# A Helical Minibinder for an MJ1316 Domain

A tryptophan, with its broad indole ring, sits on a strand of the MJ1316 RNA cyclic group end recognition domain-containing protein from the TACK group. This protein is our target, and a 73-residue minibinder lays two helices across the tryptophan and its neighbors.

Target sequence: MRKGKVRAILESMIWDARNRREDYRIIFRDRGMPNDVSEVRGDEIEVRSDRIVLRDGREIPHHRIIAIWRGNELLYIVHER

Starting binder: EEEELSEEIQKKYAKIMNAAFRQMDRAEEIARRNGSPEVKRRVRRFVRRVLRAAYRKAEEVVEEELEEEEEEQ

Structure prediction before any mutation:
């Protein structure tokens, strides 16, 4: 269940005082060519129930998120065929 | 998420991506400390190229490992 896991991780980033938002890297599919991915940091986004909002106003649904890191620790990864 | 990858495969993926992140972080540090607007633009382009290249390599490794596992079963 992709949505549930991503949502839980992002909620933990927001609500667990031990987590620093600036340590998170969120990798998502950006539009364009295959393998066109982009990165944002946890302190550069607003988290909604089913999407994140970037500083430039773009909204990225949780299902476009392909990986989440905290420091060097991989918290989430999806592999799509 | 389509499928959760095995811990071993995730470690291989993470090794590739963490090496790229270190390279990206070093470049961004240079831009923060001493970068004119032009240097900052060049660093942003470099960082994107490093990220895309690392992701492509990591995905290729994951695909090869998954195909080998499926063929062995």
């Amino acid at each position: 269940m992709r949505k549930g896991k991503v949502r839980a991780i992002l909620e933990s980033m927001i609500w667990d005082a031990r987590n620093r938002r600036e340590d998170y890297r969120i990798i998502f599919r950006d539009r364009g060519m295959p393998n066109d991915v982009s990165e944002v940091r946890g302190d550069e986004i607003e988290v909604r129930s089913d999407r994140i909002v970037l500083r430039d106003g773009r909204e990225i649904p949780h299902h476009r998120i392909i990986a989440i890191w905290r420091g060097n620790e991989l918290l989430y990864i999806v592999h799509e065929r | 998420e389509e499928e959760e990858l095995s811990e071993e495969i995730q470690k291989k993926y993470a090794k590739i991506m963490n090496a790229a992140f270190r390279q990206m972080d070093r470049a961004e540090e240079i831009a923060r400390r001493n970068g004119s607007p032009e240097v900052k633009r060049r660093v942003r382009r470099f960082v994107r190229r490093v990220l895309r290249a690392a992701y492509r390599k990591a995905e290729e490794v994951v695909e090869e490992e998954l195909e080998e596992e499926e063929e062995e079963q």

All structures and effects here are computed rather than measured, with outcomes drawn from comparing predicted interfaces. Each design adds substitutions to the template, the best binder so far, and they carry forward only if that design becomes the template. Target residues are always identified as such; all others belong to the binder.

## The strand surface and its edges

Design 1 is L5H/N18F/L51Q/R56Y. Leu5 rests on target Ile77 and His79, Asn18 on target Trp69 and Asn72, and Leu51 on target Val37 and Ser38; Arg56 has no steady partner. These substitutions are predicted to impair binding. The binder can no longer be placed with confidence, perhaps because three separate contact points change polarity at once.

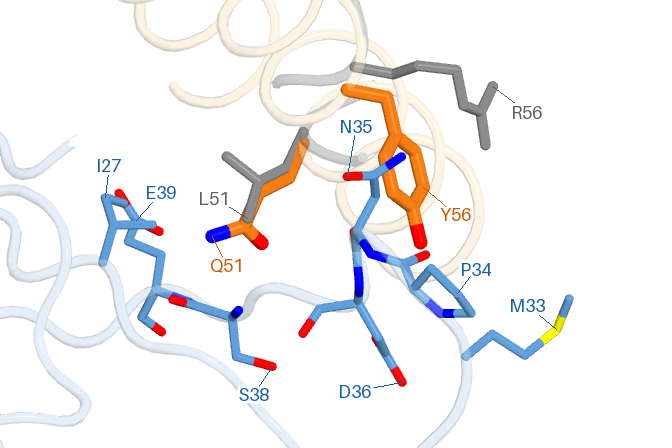
L51Q/R56Y near target Ile27, Asp36 and Ser38, overlaid on the template's pose, with old side chains gray, new ones orange and target residues blue. Dashes in these pictures mark polar contacts in a single prediction; the text goes by what most predictions agree on, which may be fewer bonds.

Design 2 is E1L/M24E/E70Q. Met24 grazes target Arg25 and Glu39, while neither glutamate makes a lasting contact. Upon substitution, the complex is predicted to form less readily. No reliable arrangement emerges, and the sparse original contacts do not explain why.

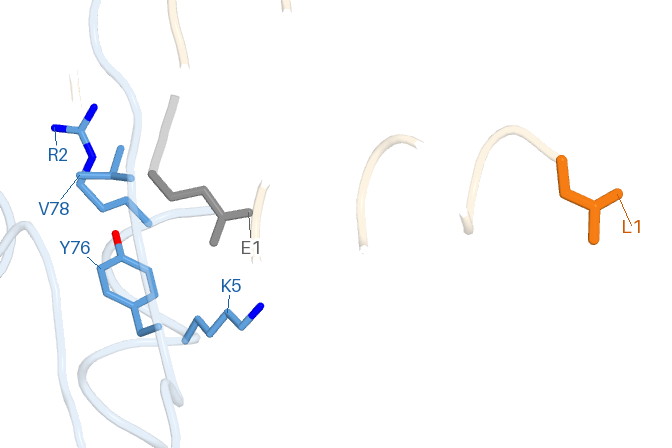
E1L near target Arg2, Lys5 and Val78, overlaid on the template's pose.

Design 3 is E4T/N18V/F21M. Glu4 brushes target Lys5, Asn18 hydrogen-bonds to the backbone of target Asn72, and Phe21 lies against target Arg25 and Trp69. Compared with the template, the variant's predicted binding is judged worse. Its placement is uncertain, plausibly because valine lacks the hydrogen-bonding amide and methionine the flat ring.

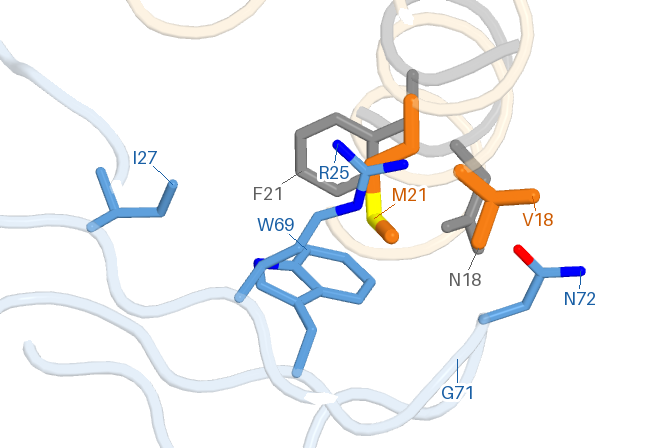
N18V/F21M near target Arg25, Trp69 and Asn72, overlaid on the template's pose.

Design 4 is E1Q/Y13F/A14I. Glu1 is unengaged, Tyr13 touches target Trp69 and Ile77, and Ala14 meets the same tryptophan. The predicted effect is weaker binding. No dependable complex is modelled; a branched isoleucine may be too bulky for alanine's place.

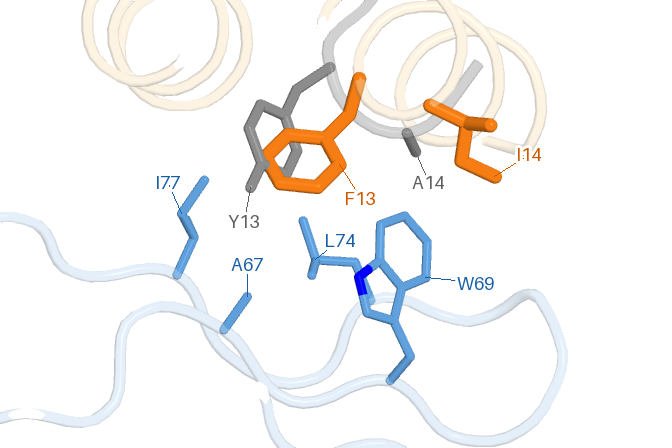
Y13F/A14I beside target Trp69, Leu74 and Ile77.

## The target's terminal segments

Design 5 is E1H/Y13F/E63D. Along with the free Glu1 and the packed Tyr13, it alters Glu63, which hydrogen-bonds to target His79. In this variant, association is predicted to be weaker than in the template. The binder finds no clear position, and the contacts single out no cause.

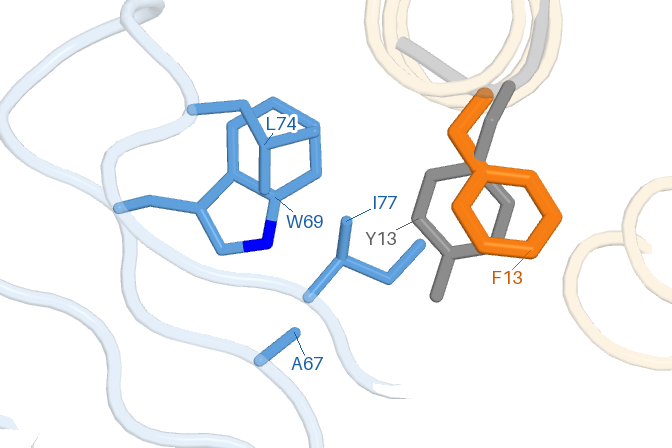
Y13F near target Trp69 and Ile77, overlaid on the template's pose.

Design 6 is E2Y/Y13F/E63D, repeating two of those substitutions and replacing Glu2, which forms a salt bridge with target Arg2. The combination is predicted to improve binding greatly, and it becomes the template.

Tyr2 hydrogen-bonds to target Arg2 and nestles against target Val78, His79 and Glu80. Phe13 and Asp63 keep their predecessors' contacts. Glu3 gains a backbone-to-backbone hydrogen bond with target His79, Asn18 gains a hydrogen bond to target Trp69, and Ala14 shifts to target Leu74, although polar links to target Arg29 and Arg41 disappear. Comparison with design 5 points to Tyr2, whose ring may hold the binder's N-terminus alongside the target's tail.

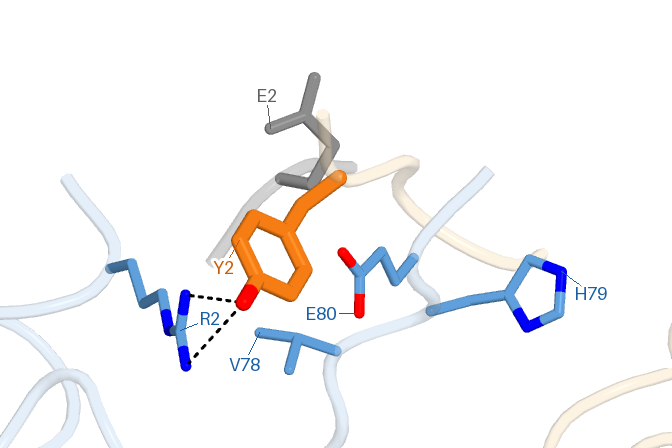
E2Y among target Arg2, Val78, His79 and Glu80.

## Helix 1 and the target's tryptophan

Design 7 is Q10M/A14W/N18T/F21D. Gln10, Ala14 and Asn18 touch target Ile77, Leu74 and Trp69, respectively, and Phe21 covers target Arg25, Ile27 and Trp69. Upon substitution, the complex is expected to form far less readily. It has no trustworthy geometry, possibly because one end of this patch is crowded and the other loses its nonpolar cover.

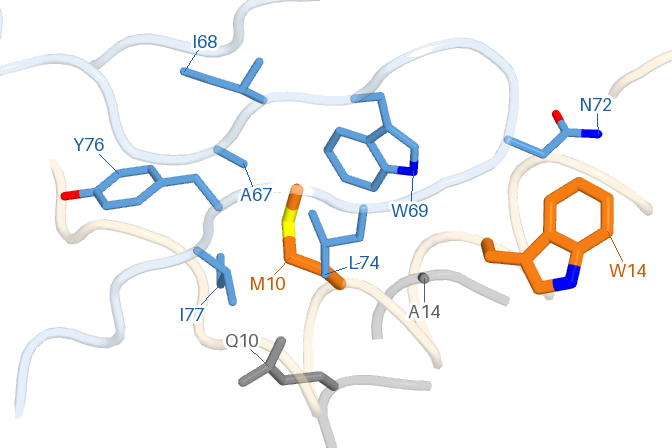
Q10M/A14W near target Trp69, Leu74 and Ile77, overlaid on the template's pose.

Design 8 is A14M/F21D/R52T. Ala14 and Phe21 flank the target's tryptophan, and Arg52 pairs with target Asp36. Against the template, modelled binding is judged far worse. Placement is again unresolved. A carboxylate at position 21 would be costly to bury, though the other substitutions may contribute.

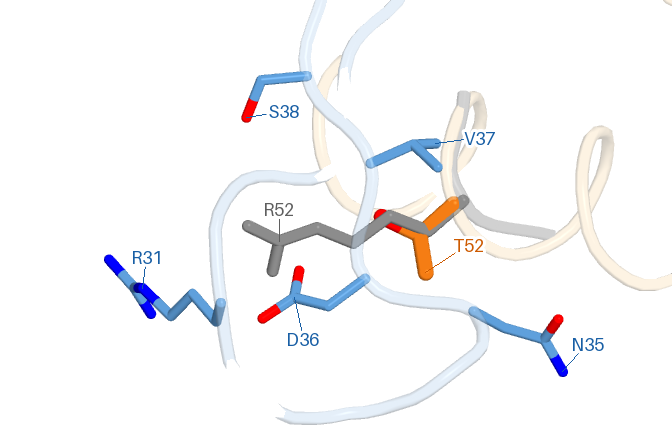
R52T near target Asn35, Asp36 and Val37, overlaid on the template's pose.

Design 9 is M17W/F21K/L51N. Met17 and Phe21 both contact target Trp69, while Leu51 lies along target Val37, Ser38 and Glu39. The expected effect is much weaker binding. No convincing fit appears, suggesting that this surface copes poorly with added bulk, charge and polarity together.

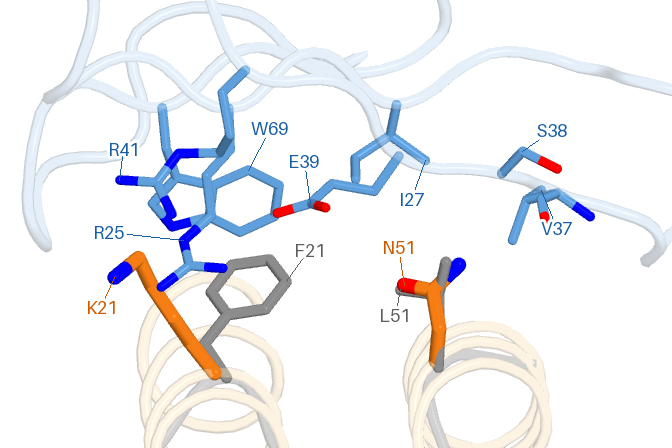
F21K/L51N near target Arg25, Val37 and Trp69, overlaid on the template's pose.

## The target's tail and acidic edge

Design 10 is E3Y/R52I/E59Y/L66S. Glu3 and Arg52 form salt bridges with target Arg81 and Asp36, respectively. Glu59 hydrogen-bonds to target His79, which Leu66 skims. The set is predicted to impair binding severely. Tyr3 keeps the backbone pairing and Tyr59 bonds to the backbone of target Val78, but Ile52 hardly reaches the target. Both salt bridges vanish, as do hydrogen bonds from Tyr2 and Asn18, and the new contacts apparently cannot compensate.

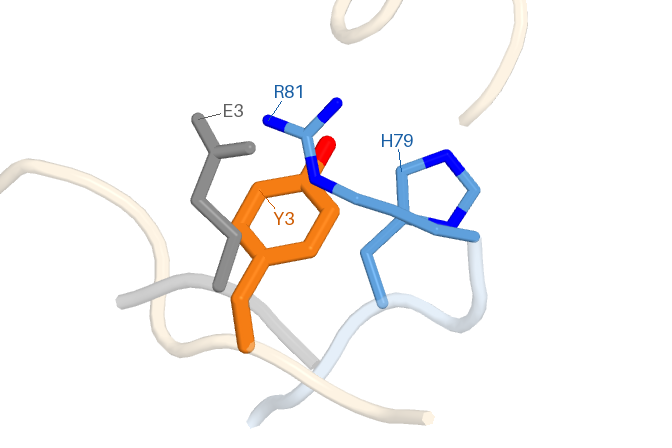
E3Y beside target His79 and Arg81.

Design 11 is E1H/E3V/V47R/R52Q. Glu1 and Glu3 pair through their backbones with target Arg81 and His79, Val47 has no steady contact, and Arg52 bridges to target Asp36. In this variant, association is predicted to be stronger than in the template, which it replaces.

His1 and Val3 preserve the backbone bonds, which need no particular side chain. Arg47 adds a salt bridge to target Glu39, despite the like charge of target Arg25 nearby. Gln52 rests on target Asp36 and hydrogen-bonds to the backbone of target Val37. These helix 2 contacts may explain the gain, but no substitution is tested alone.

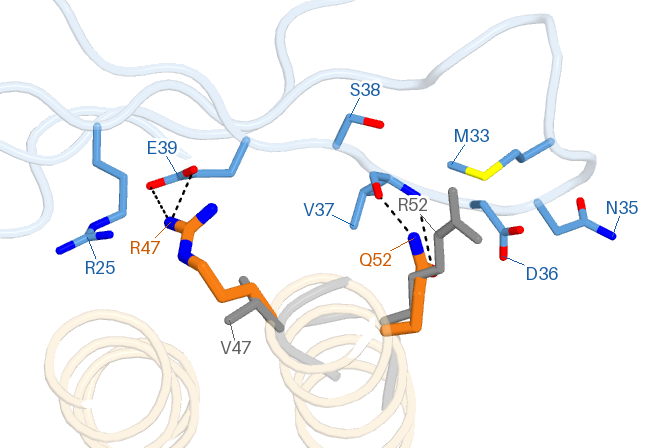
V47R/R52Q near target Arg25, Asp36, Val37 and Glu39.

Design 12 is Q52N/L66I/E72Q. Gln52 holds the contacts just described, Leu66 now leans on target Arg81, and Glu72 has no partner. Upon substitution, the complex is predicted to form about as readily, so the template stays. Asn52 and Ile66 reproduce the old contacts and Gln72 remains free, suggesting that either amide can serve at position 52.

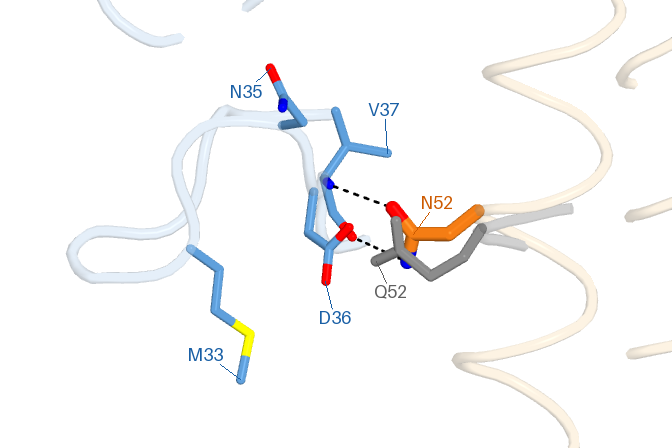
Q52N beside target Asp36 and Val37.

## From the target's tryptophan to its tail

Design 13 is L5I/F13L/V62L/E70D. Leu5 and Phe13 share target Ile77, with Phe13 also on target Trp69. Val62 touches target His79, and Glu70 pairs with target Arg81. Set against the template, predicted binding is judged far worse. Leu62 still packs, but Ile5 and Leu13 make only glancing contact, Asp70 loses the salt bridge, and Val3 loses its backbone bond. Shape and reach seem to matter even when chemical class is conserved.

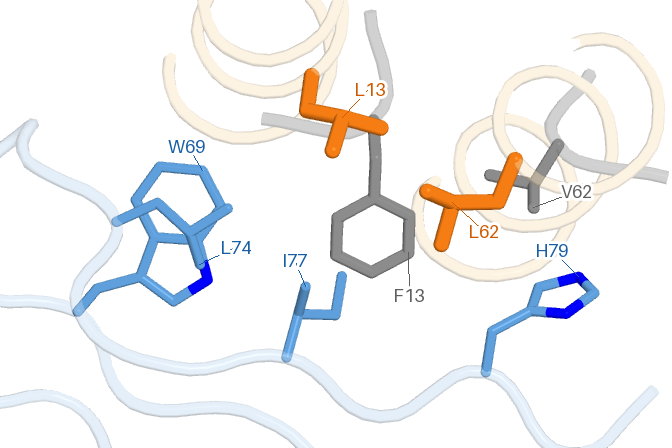
F13L/V62L near target Trp69, Ile77 and His79.

Design 14 is V3S/N18L/L66W. Val3 pairs with target His79, Asn18 hydrogen-bonds to target Trp69 and Asn72, and Leu66 touches target Arg81. The computed effect is that binding weakens. Leu18 and Trp66 both find surfaces to rest on, but the hydrogen bonds at positions 1, 3, 18 and 59 are gone. Nonpolar contact appears a poor exchange for them.

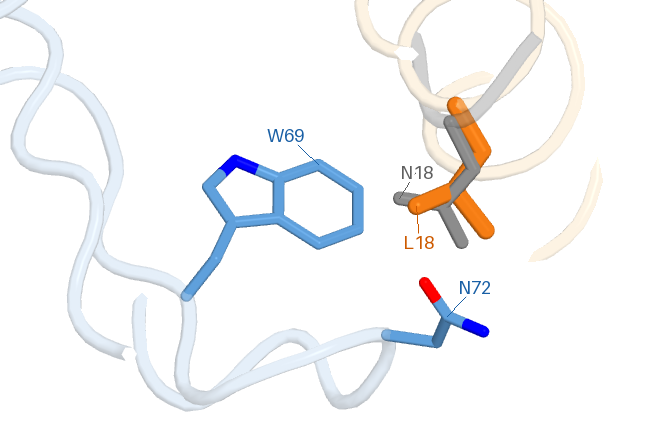
N18L beside target Trp69 and Asn72.

## The central strands beneath both helices

Design 15 is L51A/Q52Y/E59K/L66E. Leu51 and Gln52 meet the target around Val37, while Glu59 and Leu66 contact target His79 and Arg81, respectively. In this variant, modelled association is far weaker than in the template. The binder shifts, bringing Ala51 to target Ile27, Tyr52 to target Asn35 and Glu66 to target His79. Lys59 only grazes the tail, and His1 and Tyr2 lose contacts. Reduced bulk and altered charges may together unseat helix 2.

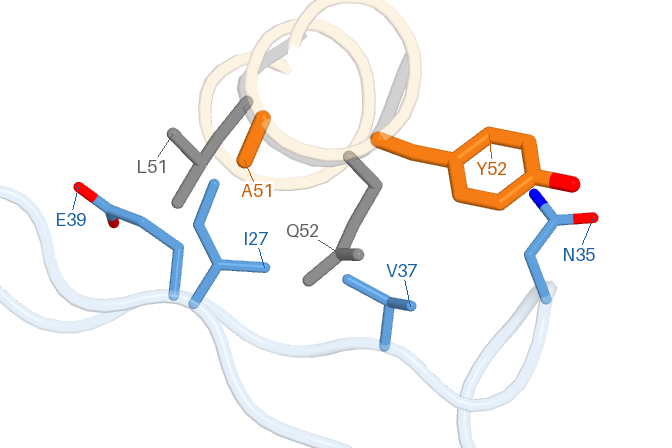
L51A/Q52Y near target Ile27, Asn35, Val37 and Glu39, with the template overlaid on the variant's pose.

Design 16 is Y2F/F21Y/E59D. Tyr2 lies against target Arg2, Val78 and Glu80, Phe21 covers target Arg25, Ile27 and Trp69, and Glu59 bonds to target His79. These substitutions are expected to impair binding greatly. Phe2 keeps the same partners. Tyr21 bonds to target Glu39 but leaves target Ile27, and Asp59 loses the hydrogen bond. Target Trp69 also loses Phe13's packing and Asn18's hydrogen bond. The added hydroxyl may displace helix 1, though the shorter acid could matter as much.

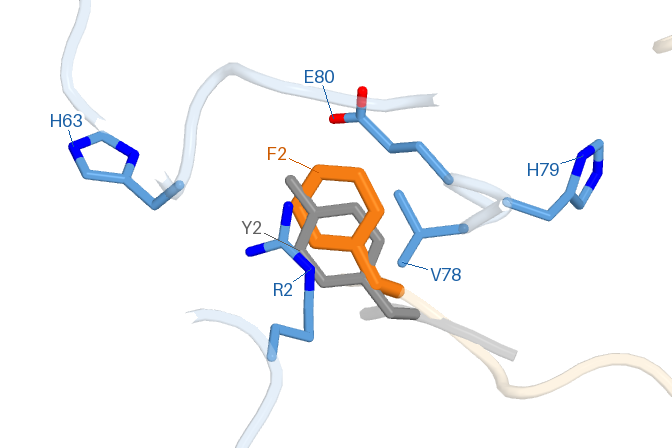
Y2F among target Arg2, Val78 and Glu80.

Design 17 is L51R/D63E/E70D. Leu51 spans target Val37 to Glu39, Asp63 bonds to target His79, and Glu70 pairs with target Arg81. Upon substitution, the complex is expected to form much less readily. No secure placement results; arginine may fit poorly in leucine's space, and Asp70 may again fall short.

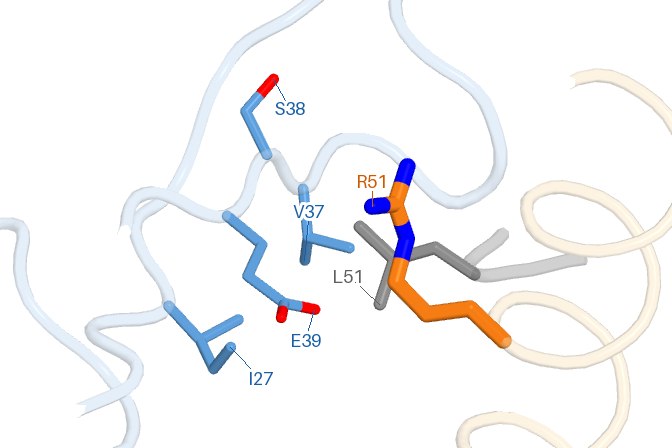
L51R near target Ile27, Val37, Ser38 and Glu39.

Design 18 is M17L/N18L/F21V/Q52A. Met17, Asn18 and Phe21 surround target Trp69, and Gln52 bonds to target Val37. Relative to the template, computed binding is judged far worse. The binder's position is indeterminate. Every replacement is nonpolar, so hydrophobicity alone seems insufficient without the ring and amides.

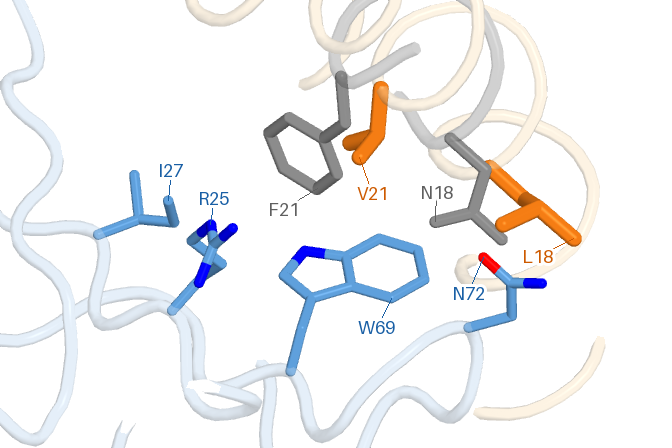
N18L/F21V near target Arg25, Ile27, Trp69 and Asn72.

Design 19 is Q10I/A14E/Y55Q. Gln10 touches target Ile77, Ala14 touches target Leu74, and Tyr55 covers target Val37 and Ile66. The predicted effect is far weaker binding. No well-defined complex emerges, perhaps because a charge now faces the target's leucine and two aliphatic target residues lose their aromatic cover.

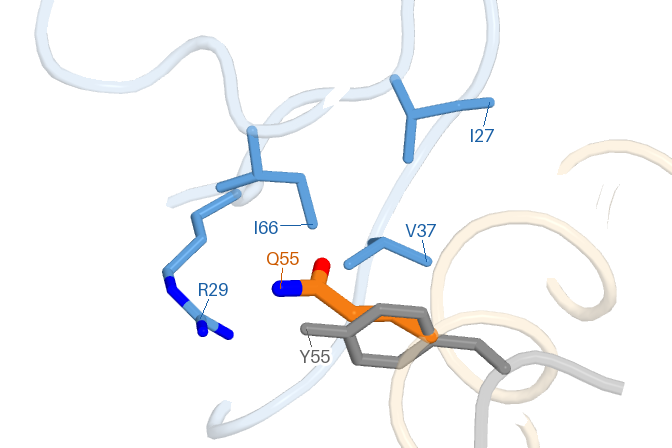
Y55Q near target Ile27, Arg29, Val37 and Ile66, overlaid on the template's pose.

## The whole interface

The best binder overall is design 11, which carries E1H/E2Y/E3V/Y13F/V47R/R52Q/E63D relative to the start. Its interface is confidently modelled, and its predicted binding is far better than the starting binder's.

Final sequence: HYVELSEEIQKKFAKIMNAAFRQMDRAEEIARRNGSPEVKRRVRRFRRRVLQAAYRKAEEVVDEELEEEEEEQ

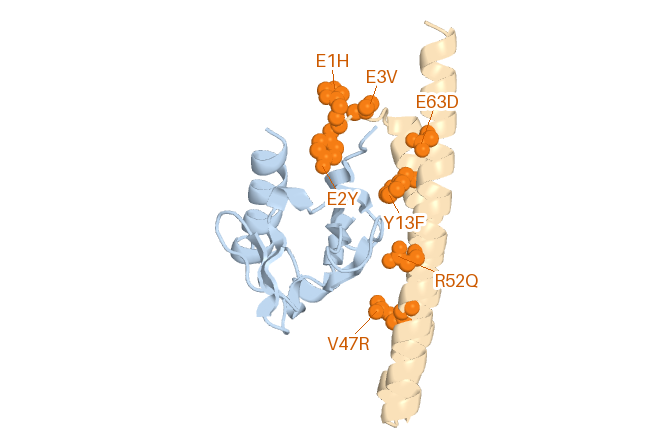
The final complex, with the target pale blue, the binder pale orange and side chains that differ from the start as orange spheres.

Because substitutions come in groups, preferences at single positions are inferences. Around target Trp69, the predictions favor Phe13, a small Ala14, Met17, a hydrogen-bonding Asn18 and an unadorned phenyl ring at 21. Near target Val37 they favor Leu51 and Tyr55 for packing, an amide at 52, and Arg47 opposite target Glu39. Along the target's tail they favor an aromatic residue at 2, backbone pairing at 1 and 3, nonpolar Leu5 and Val62, and acids at 59, 63 and 70 that reach target His79 and Arg81.

The predictions disfavor designs that put charge at 21 or 51, enlarge 14, remove the amide at 18, give up the rings at 13, 21 or 55, or shorten the glutamates at 59 and 70.